# Designing a minibinder against ADP-ribose pyrophosphatase YjhB

The target was YjhB, a NUDIX-family ADP-ribose pyrophosphatase from Fodinibius.

Target sequence: MESGSIFSHRLRTRVCGLLVRSQKILLTQIYSPAQNALVWMPPGGALKPGETLREALAREFAEETSLEVTVRDLLHINEFIESPFHAIEFFFEVSDPQGEVALGTDPELDEEDQLLRDIQWFPTGDLPEESFSPRSLLAVIRNWENRQSLPISEHK

Starting binder: GFEAYFNGPTAYLYAYLLRVVGRKDPEAAEAVKEYVEEKLRRGEVSLDSPDEVAEVVSDAFEEKGYPEYAEFIERLYERMQ

This is the structural model for those sequences.
Amino acid sequence: MESGSIFSHRLRTRVCGLLVRSQKILLTQIYSPAQNALVWMPPGGALKPGETLREALAREFAEETSLEVTVRDLLHINEFIESPFHAIEFFFEVSDPQGEVALGTDPELDEEDQLLRDIQWFPTGDLPEESFSPRSLLAVIRNWENRQSLPISEHK
Amino acid sequence: GFEAYFNGPTAYLYAYLLRVVGRKDPEAAEAVKEYVEEKLRRGEVSLDSPDEVAEVVSDAFEEKGYPEYAEFIERLYERMQ
Repeated sequence: MESGSIFSHRLRTRVCGLLVRSQKILLTQIYSPAQNALVWMPPGGALKPGETLREALAREFAEETSLEVTVRDLLHINEFIESPFHAIEFFFEVSDPQGEVALGTDPELDEEDQLLRDIQWFPTGDLPEESFSPRSLLAVIRNWENRQSLPISEHK
Repeated sequence: GFEAYFNGPTAYLYAYLLRVVGRKDPEAAEAVKEYVEEKLRRGEVSLDSPDEVAEVVSDAFEEKGYPEYAEFIERLYERMQ
């Protein structure tokens, strides 16, 4: 790749956790300034250099939700490939939450500029589909009882 | 026209980046805003994609003598991806 800028055509690795309790999943609402859109997705974020996927997930989940969780099996992979964006997203089951759910904040940003906007539990059968990402994950969440027997999906 | 660059998704990212720095340093944000708008009028830069917006704004902070804000923009944009 002929990119000399940190801004162009970056391949990103993101990791997210699926915390399901009593038929509800914990989701975060993220504001994307680049898309000017609010999107619901499982808590998570990008890897830092030197982290494993599981380490990054534990860190990001705690930062966004204030919960410490146990990282279980990988359930889903989503590939997002639309120039100039290229991301690979890994979705792990998480369980055994410790602490009280509270919306995380970025101390470098004022409240009105926070990218993380909300956190809520949604019934697995009543997801915010029109503003949910990634759409490929919806089937995994809706069919939660069979999550271990579903193939790991790739972007189609 | 000049106003055409401030409609659509790239305008929202441009405004967001200037606003978050403006919270910290209004004078720096205003200087970069004026600098970028002048460059746009002269056709010297474009804001046609999110990557161009982030790069143009970061470079402008460097040019105006605010390397810490340029680095902040880079880190913030990486988190958006």

All structures here were computed, and the effect of each change was inferred from those predictions rather than measured.

## E55Q, E74K and L76F

With E55Q, E74K and L76F, binding was expected to be weaker than for the starting binder, the first template. On helix 3, Q55 still lay against target F7, and on helix 4, K74 kept target I6 and F7. F76 added target L115 to the leucine's contact with L109. However, the binder shifted, and its L13 lost target A34. No single change could be blamed.

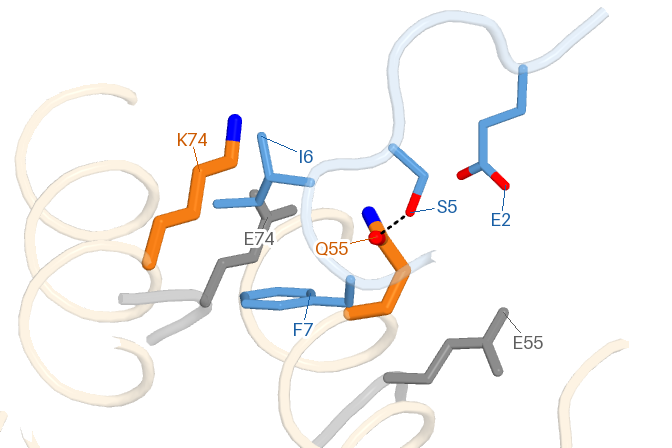
E55Q and E74K near target E2, S5, I6 and F7, with old side chains in gray, new ones in orange and target residues in blue. Dashes in these pictures mark polar contacts in a single prediction; the text follows the consensus of the predictions, so the two can differ.

## Y12N

After Y12N, the binder showed a predicted gain in affinity. The tyrosine on helix 1 had only rested against target N36. Asparagine kept that contact and hydrogen-bonded to target Y31 and the backbone of P33, suggesting that a short amide suited this spot better than a bulky ring. Binder Y16 also reached target Y31 and binder L76 reached L115, although binder L13 lost A34. This design became the template.

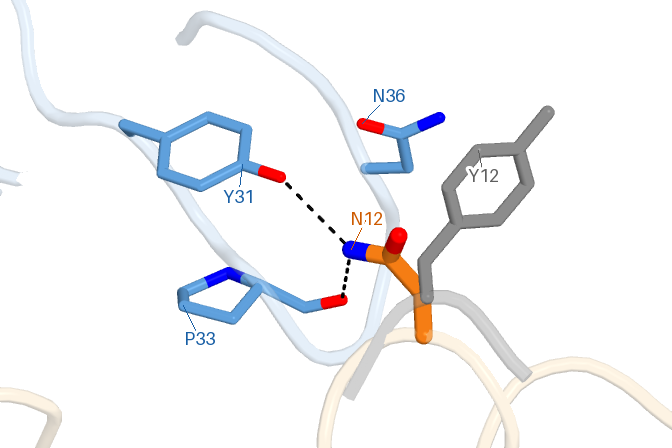
Y12N beside target Y31, P33 and N36.

## E71A

Per the model, E71A probably left affinity unchanged. Neither side chain at this helix 4 position made lasting contact with the target. Elsewhere, binder L13 regained target A34 and binder E78 paired with target R10, while binder R23 lost its salt bridge to D110. The template kept E71.

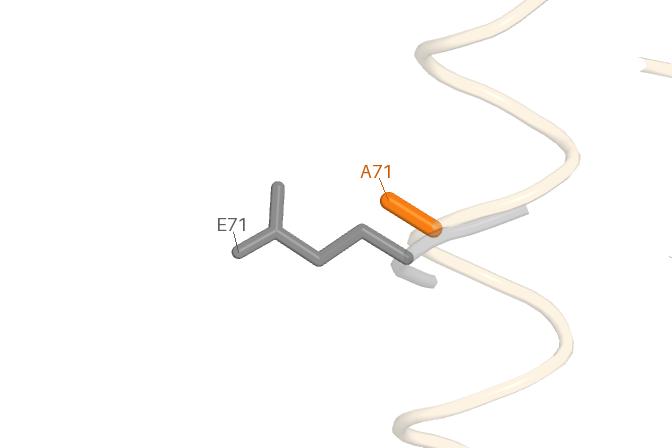
E71A, with no target residue near enough to draw.

## P50W, E55Y and Q81K

Modelled with the target, the P50W, E55Y and Q81K variant seemed a weaker binder than the template. On helix 3, W50 extended the proline's contacts with target A34 and F85 to S83 and P84. Y55 stayed on target F7 but lost the glutamate's hydrogen bond to S5.

At the C-terminus, Q81 had hydrogen-bonded to target R12 and made a backbone hydrogen bond with R14. K81 instead touched target I30 and M41, hydrogen-bonded to the G44 backbone and paired with E64, but brought its positive charge close to R14. Repulsion may have contributed, though it was not tested alone. All three changes were dropped.

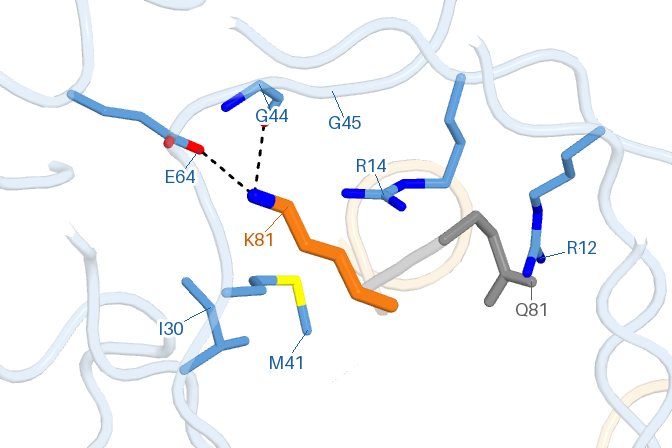
Q81K among target R12, R14, I30, M41, G44, G45 and E64.

## L13I

With L13I, predicted binding stayed put. On helix 1, leucine had touched target P33, and isoleucine added A34 and F85. Binder P9 also reached F85, but binder R23 lost its salt bridge to target D110 and binder L76 lost L115. Either hydrophobic side chain seemed acceptable, and leucine was retained.

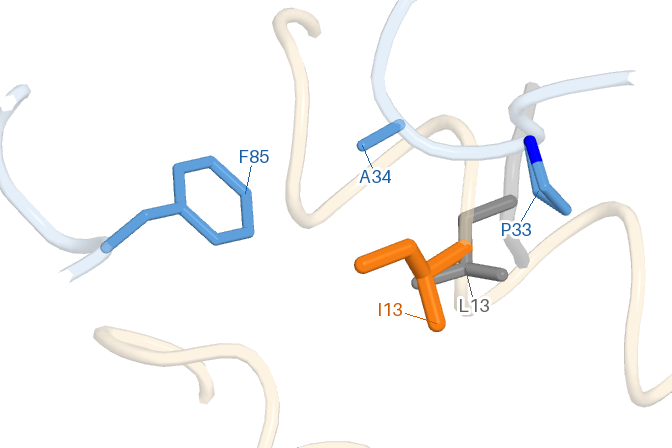
L13I next to target P33, A34 and F85.

## V20S, D51Y and Q81N

The V20S, D51Y and Q81N variant was predicted to engage the target less strongly than the template did. V20 on helix 1 had nestled against target L109 and D113, which the smaller, polar serine only grazed. Y51 on helix 3 lay against target F7 and S8 but gave up the aspartate's salt bridge to R12. N81 kept the backbone bond with target R14 but lost the hydrogen bond to R12. Any of these losses could have mattered, and the template stood.

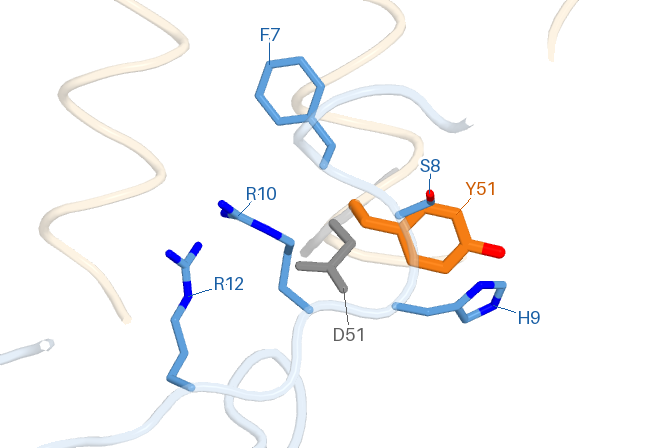
D51Y near target F7, S8, H9, R10 and R12.

## A4E, G8R and V32A

For the A4E, G8R and V32A variant, binding was expected to be stronger than the template's. Position 4, in a loop, and position 32, on helix 2, had no stable target contact before or after. R8 on helix 1 just brushed target A34, and binder L13 regained that residue.

Such small differences did not explain the gain. Replacing glycine may have steadied the helix, but no change was isolated. All three were carried into the new template.

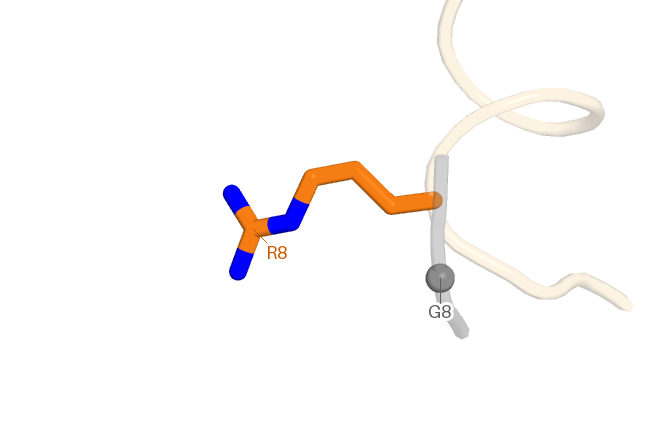
G8R, with no target residue close enough to be shown.

## S49I

S49I brought a large predicted loss in affinity, and the binder could no longer be placed reliably on the target. S49, in the loop before helix 3, had hydrogen-bonded to target H9 and sat against P84. Isoleucine has no hydroxyl and takes more room, so this site probably needed a small polar residue. Serine stayed.

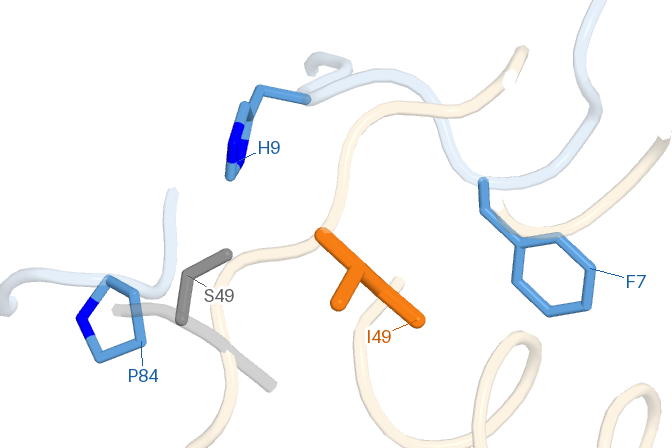
S49I laid onto the earlier design's pose, near target F7, H9 and P84.

## K24F, S49Q and E55P

Per the model, K24F, S49Q and E55P together probably lowered affinity sharply, leaving no trustworthy pose. K24 on helix 1 had hydrogen-bonded to the backbone of target E108, which a phenylalanine side chain cannot do. Glutamine may have been too long for S49's place by target H9, and proline risked distorting helix 3 where E55 met target F7. None was adopted.

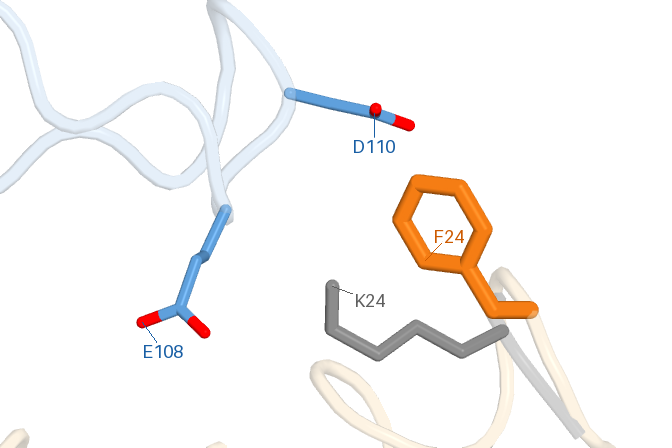
K24F superposed on the earlier design's pose, beside target E108 and D110.

## L13T, R19L and Q81E

In the modelling, the L13T, R19L and Q81E variant seemed a far weaker binder, with no dependable placement. Threonine offered less hydrophobic surface where L13 had met target A34. Leucine could not replace the salt bridge from R19, on helix 1, to target D113. Glutamate altered the terminal residue that had bonded to target R12 and R14. Their separate effects were unknown, and the template was kept.

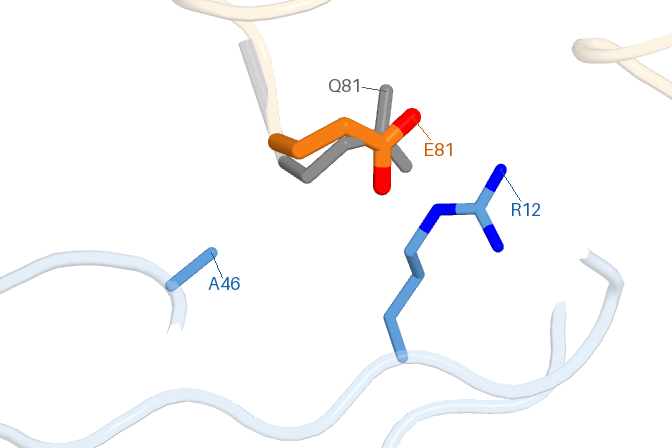
Q81E with target R12 and A46.

## D51A

With D51A, predicted binding held about level. Aspartate had touched target H9 and formed a salt bridge with R12, whereas alanine only skimmed F7. Binder Q81 also lost its hydrogen bond to target R12, while binder R79 gained a salt bridge to D106. The bonds to R12 therefore looked dispensable or easily offset. The template retained D51.

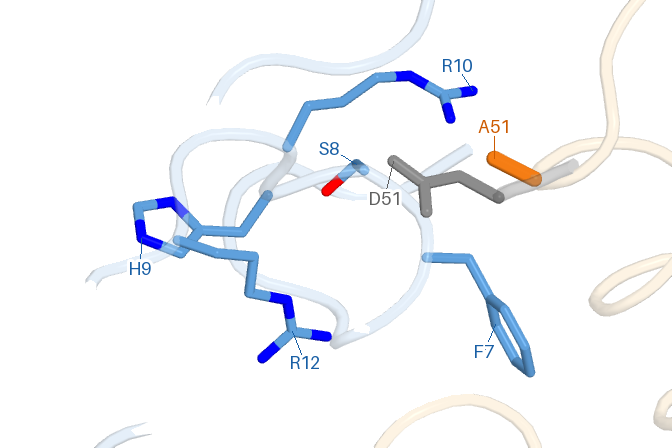
D51A alongside target F7, S8, H9, R10 and R12.

## R79S

The R79S variant was predicted to hold the target less strongly than the template did. R79 on helix 4 had formed a salt bridge with target E63, while serine scarcely reached L115. Binder N12 also moved from target A34, its partner in this template, back to Y31, P33 and N36. A long, positive side chain apparently suited this acidic region, and arginine stayed.

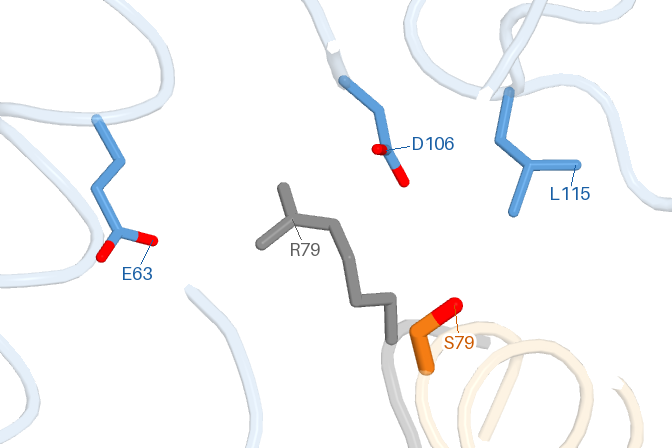
R79S near target E63, D106 and L115.

## K24M, L76Y and Y77F

For K24M, L76Y and Y77F, expected binding was much weaker than the template's, and no convincing pose emerged. Methionine lacked the amine with which K24 had bonded to the target E108 backbone. Tyrosine put a large ring where L76 had met target L109 and L115. Y77F removed a hydroxyl from the helix 4 residue lying against target F7. The design was set aside with the cause unresolved.

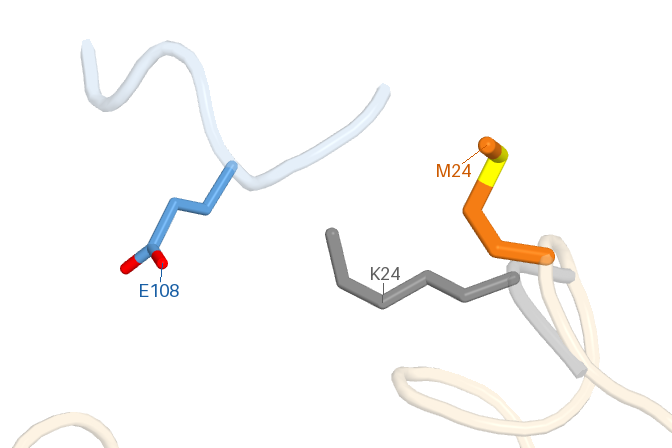
K24M overlaid on the earlier design's pose, next to target E108.

## L76F

After L76F alone, the binder showed a steep predicted drop in affinity. Phenylalanine touched the same target residues as leucine, L109 and L115, and binder R79 even gained a salt bridge to D106, so the contacts did not explain it. The site may have required leucine's particular size and shape, which would also fit the earlier designs with aromatic rings here. Leucine was kept.

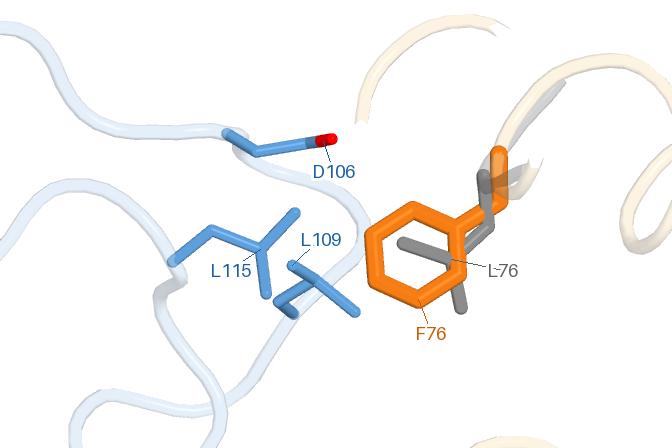
L76F among target D106, L109 and L115.

## R19Y, E52Q and F72L

Per the model, R19Y, E52Q and F72L probably cut affinity greatly. Y19 lost the salt bridge to target D113, and Q52 on helix 3 lost a faint contact with target H9. On helix 4, L72 gave up the phenylalanine's contact with target E108 and only grazed L109 and D113. Binder N12 and L13 also left target A34, despite new helix 1 contacts with N36, P84 and F85. The lost charge pair was a plausible but unproven cause, and the template stood.

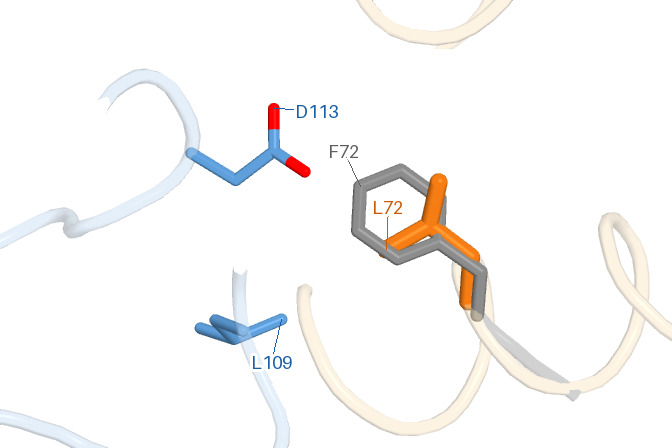
F72L near target L109 and D113, with the old binder laid onto the new pose.

## K24H, E74D and E78D

Modelled in the complex, the K24H, E74D and E78D variant appeared to be a much weaker binder. H24 hydrogen-bonded to target D110 instead of the E108 backbone. On helix 4, E74 had rested on target I6 and E78 had brushed it, but neither aspartate kept a target contact. Binder R23 also lost its packing against target D113. The shorter side chains may have lacked reach, and none was retained.

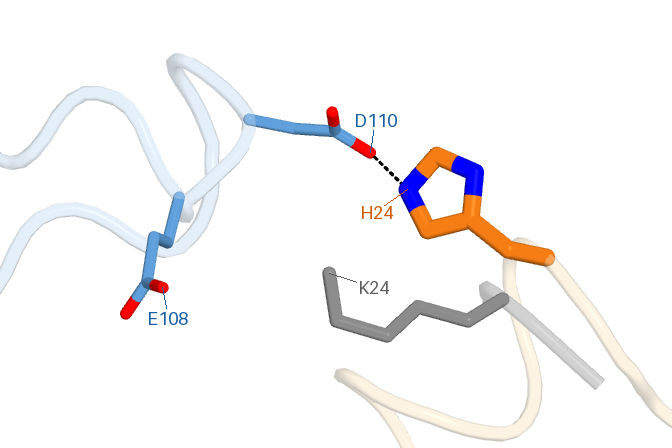
K24H beside target E108 and D110.

## E55F, E74V and E78V

With E55F, E74V and E78V, predicted binding went down. F55 kept target F7 and added M1, V74 moved from target I6 to F7, and V78 exchanged a light touch on I6 for one on A46. The extra hydrophobic surface brought no net benefit, perhaps because I6 was abandoned or because valine is a poor helix former. The glutamates stayed.

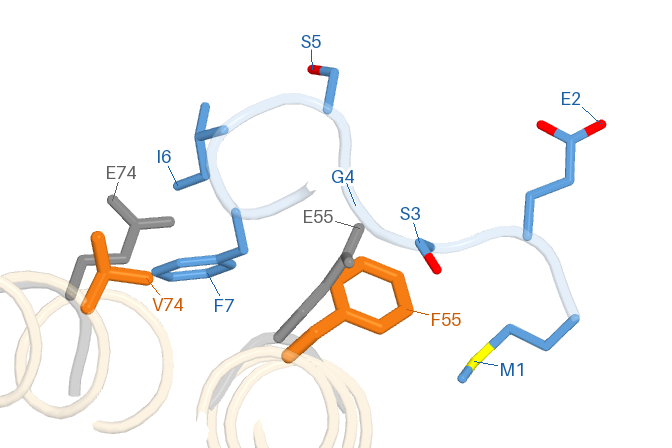
E55F and E74V by target M1, E2, S3, G4, S5, I6 and F7.

## R23S

The R23S variant was predicted to engage the target far less strongly than the template did. R23 on helix 1 had lain along target D110, E112 and D113, forming salt bridges with the last two. Serine managed only a hydrogen bond to D113, and binder P9 and N12 lost target A34. This acidic cluster seemed to need both arginine's reach and its charge, so R23 stayed.

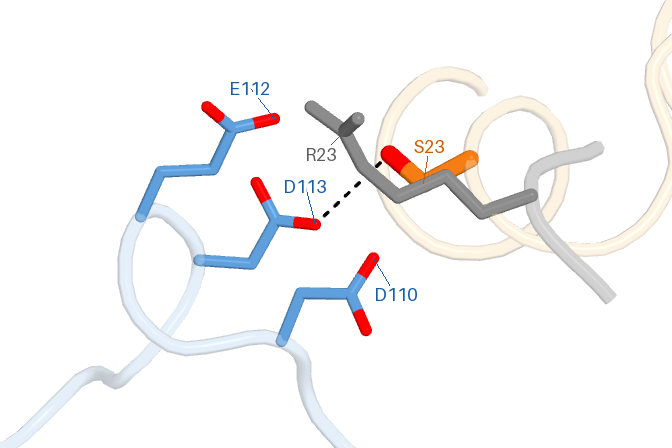
R23S facing target D110, E112 and D113.

## R23M, L76Q and Q81R

For R23M, L76Q and Q81R, binding was expected to be far weaker than the template's, and the model found no reliable pose. Methionine had length but no charge for target E112 and D113. Glutamine put a polar group where L76 had met target L109 and L115, and R81 added positive charge where Q81 had met target R12 and R14. Each was a plausible liability, and none was kept.

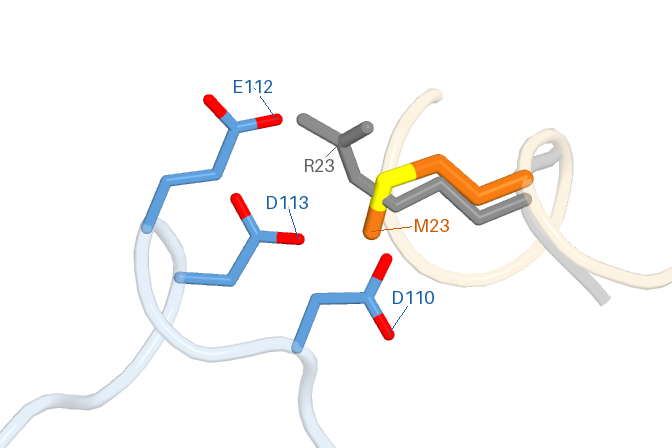
R23M placed on the earlier design's pose, near target D110, E112 and D113.

## The final design and what the target favored

The best design carried A4E, G8R, Y12N and V32A. It was predicted to bind far better than the starting binder, with a confidently modelled interface.

Final binder: GFEEYFNRPTANLYAYLLRVVGRKDPEAAEAAKEYVEEKLRRGEVSLDSPDEVAEVVSDAFEEKGYPEYAEFIERLYERMQ

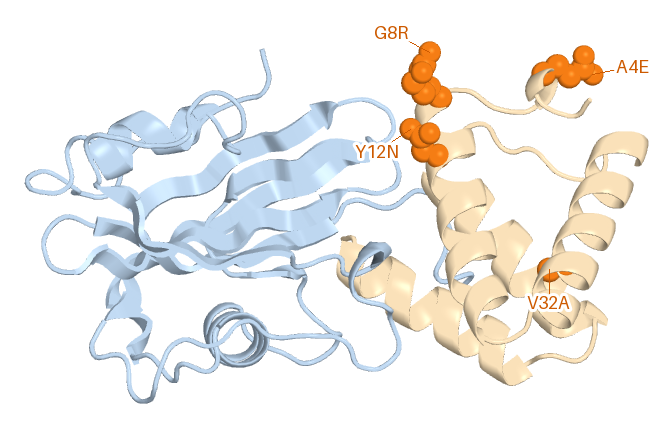
The whole final complex, with the target in pale blue, the binder in pale orange and side chains that differ from the start as orange spheres.

The predictions favored long, positive side chains facing the target's acidic residues. Single changes supported binder R23 against target E112 and D113, and binder R79 near E63. Binder R19 at target D113 and K24 at the E108 backbone also looked worth keeping, though they were only changed in combinations.

Elsewhere, the predictions favored a close fit: serine at binder position 49 by target H9 and P84, asparagine at 12 by the target's Y31 to N36 stretch, and leucine at 76 against target L109 and L115. Position 13 accepted leucine or isoleucine, and positions 51 and 71 tolerated alanine. Binder Y16, V20 and M80 supplied further packing around target P33, L109, D113 and L115, while helix 3 and binder Y77 covered target F7, but their individual contributions were not isolated.

The predictions argued against removing the positive charges at 23 and 79, enlarging S49 or putting an aromatic ring at 76. Every combination that replaced E55, E74 or Q81 also fared worse, so those residues looked safest left alone.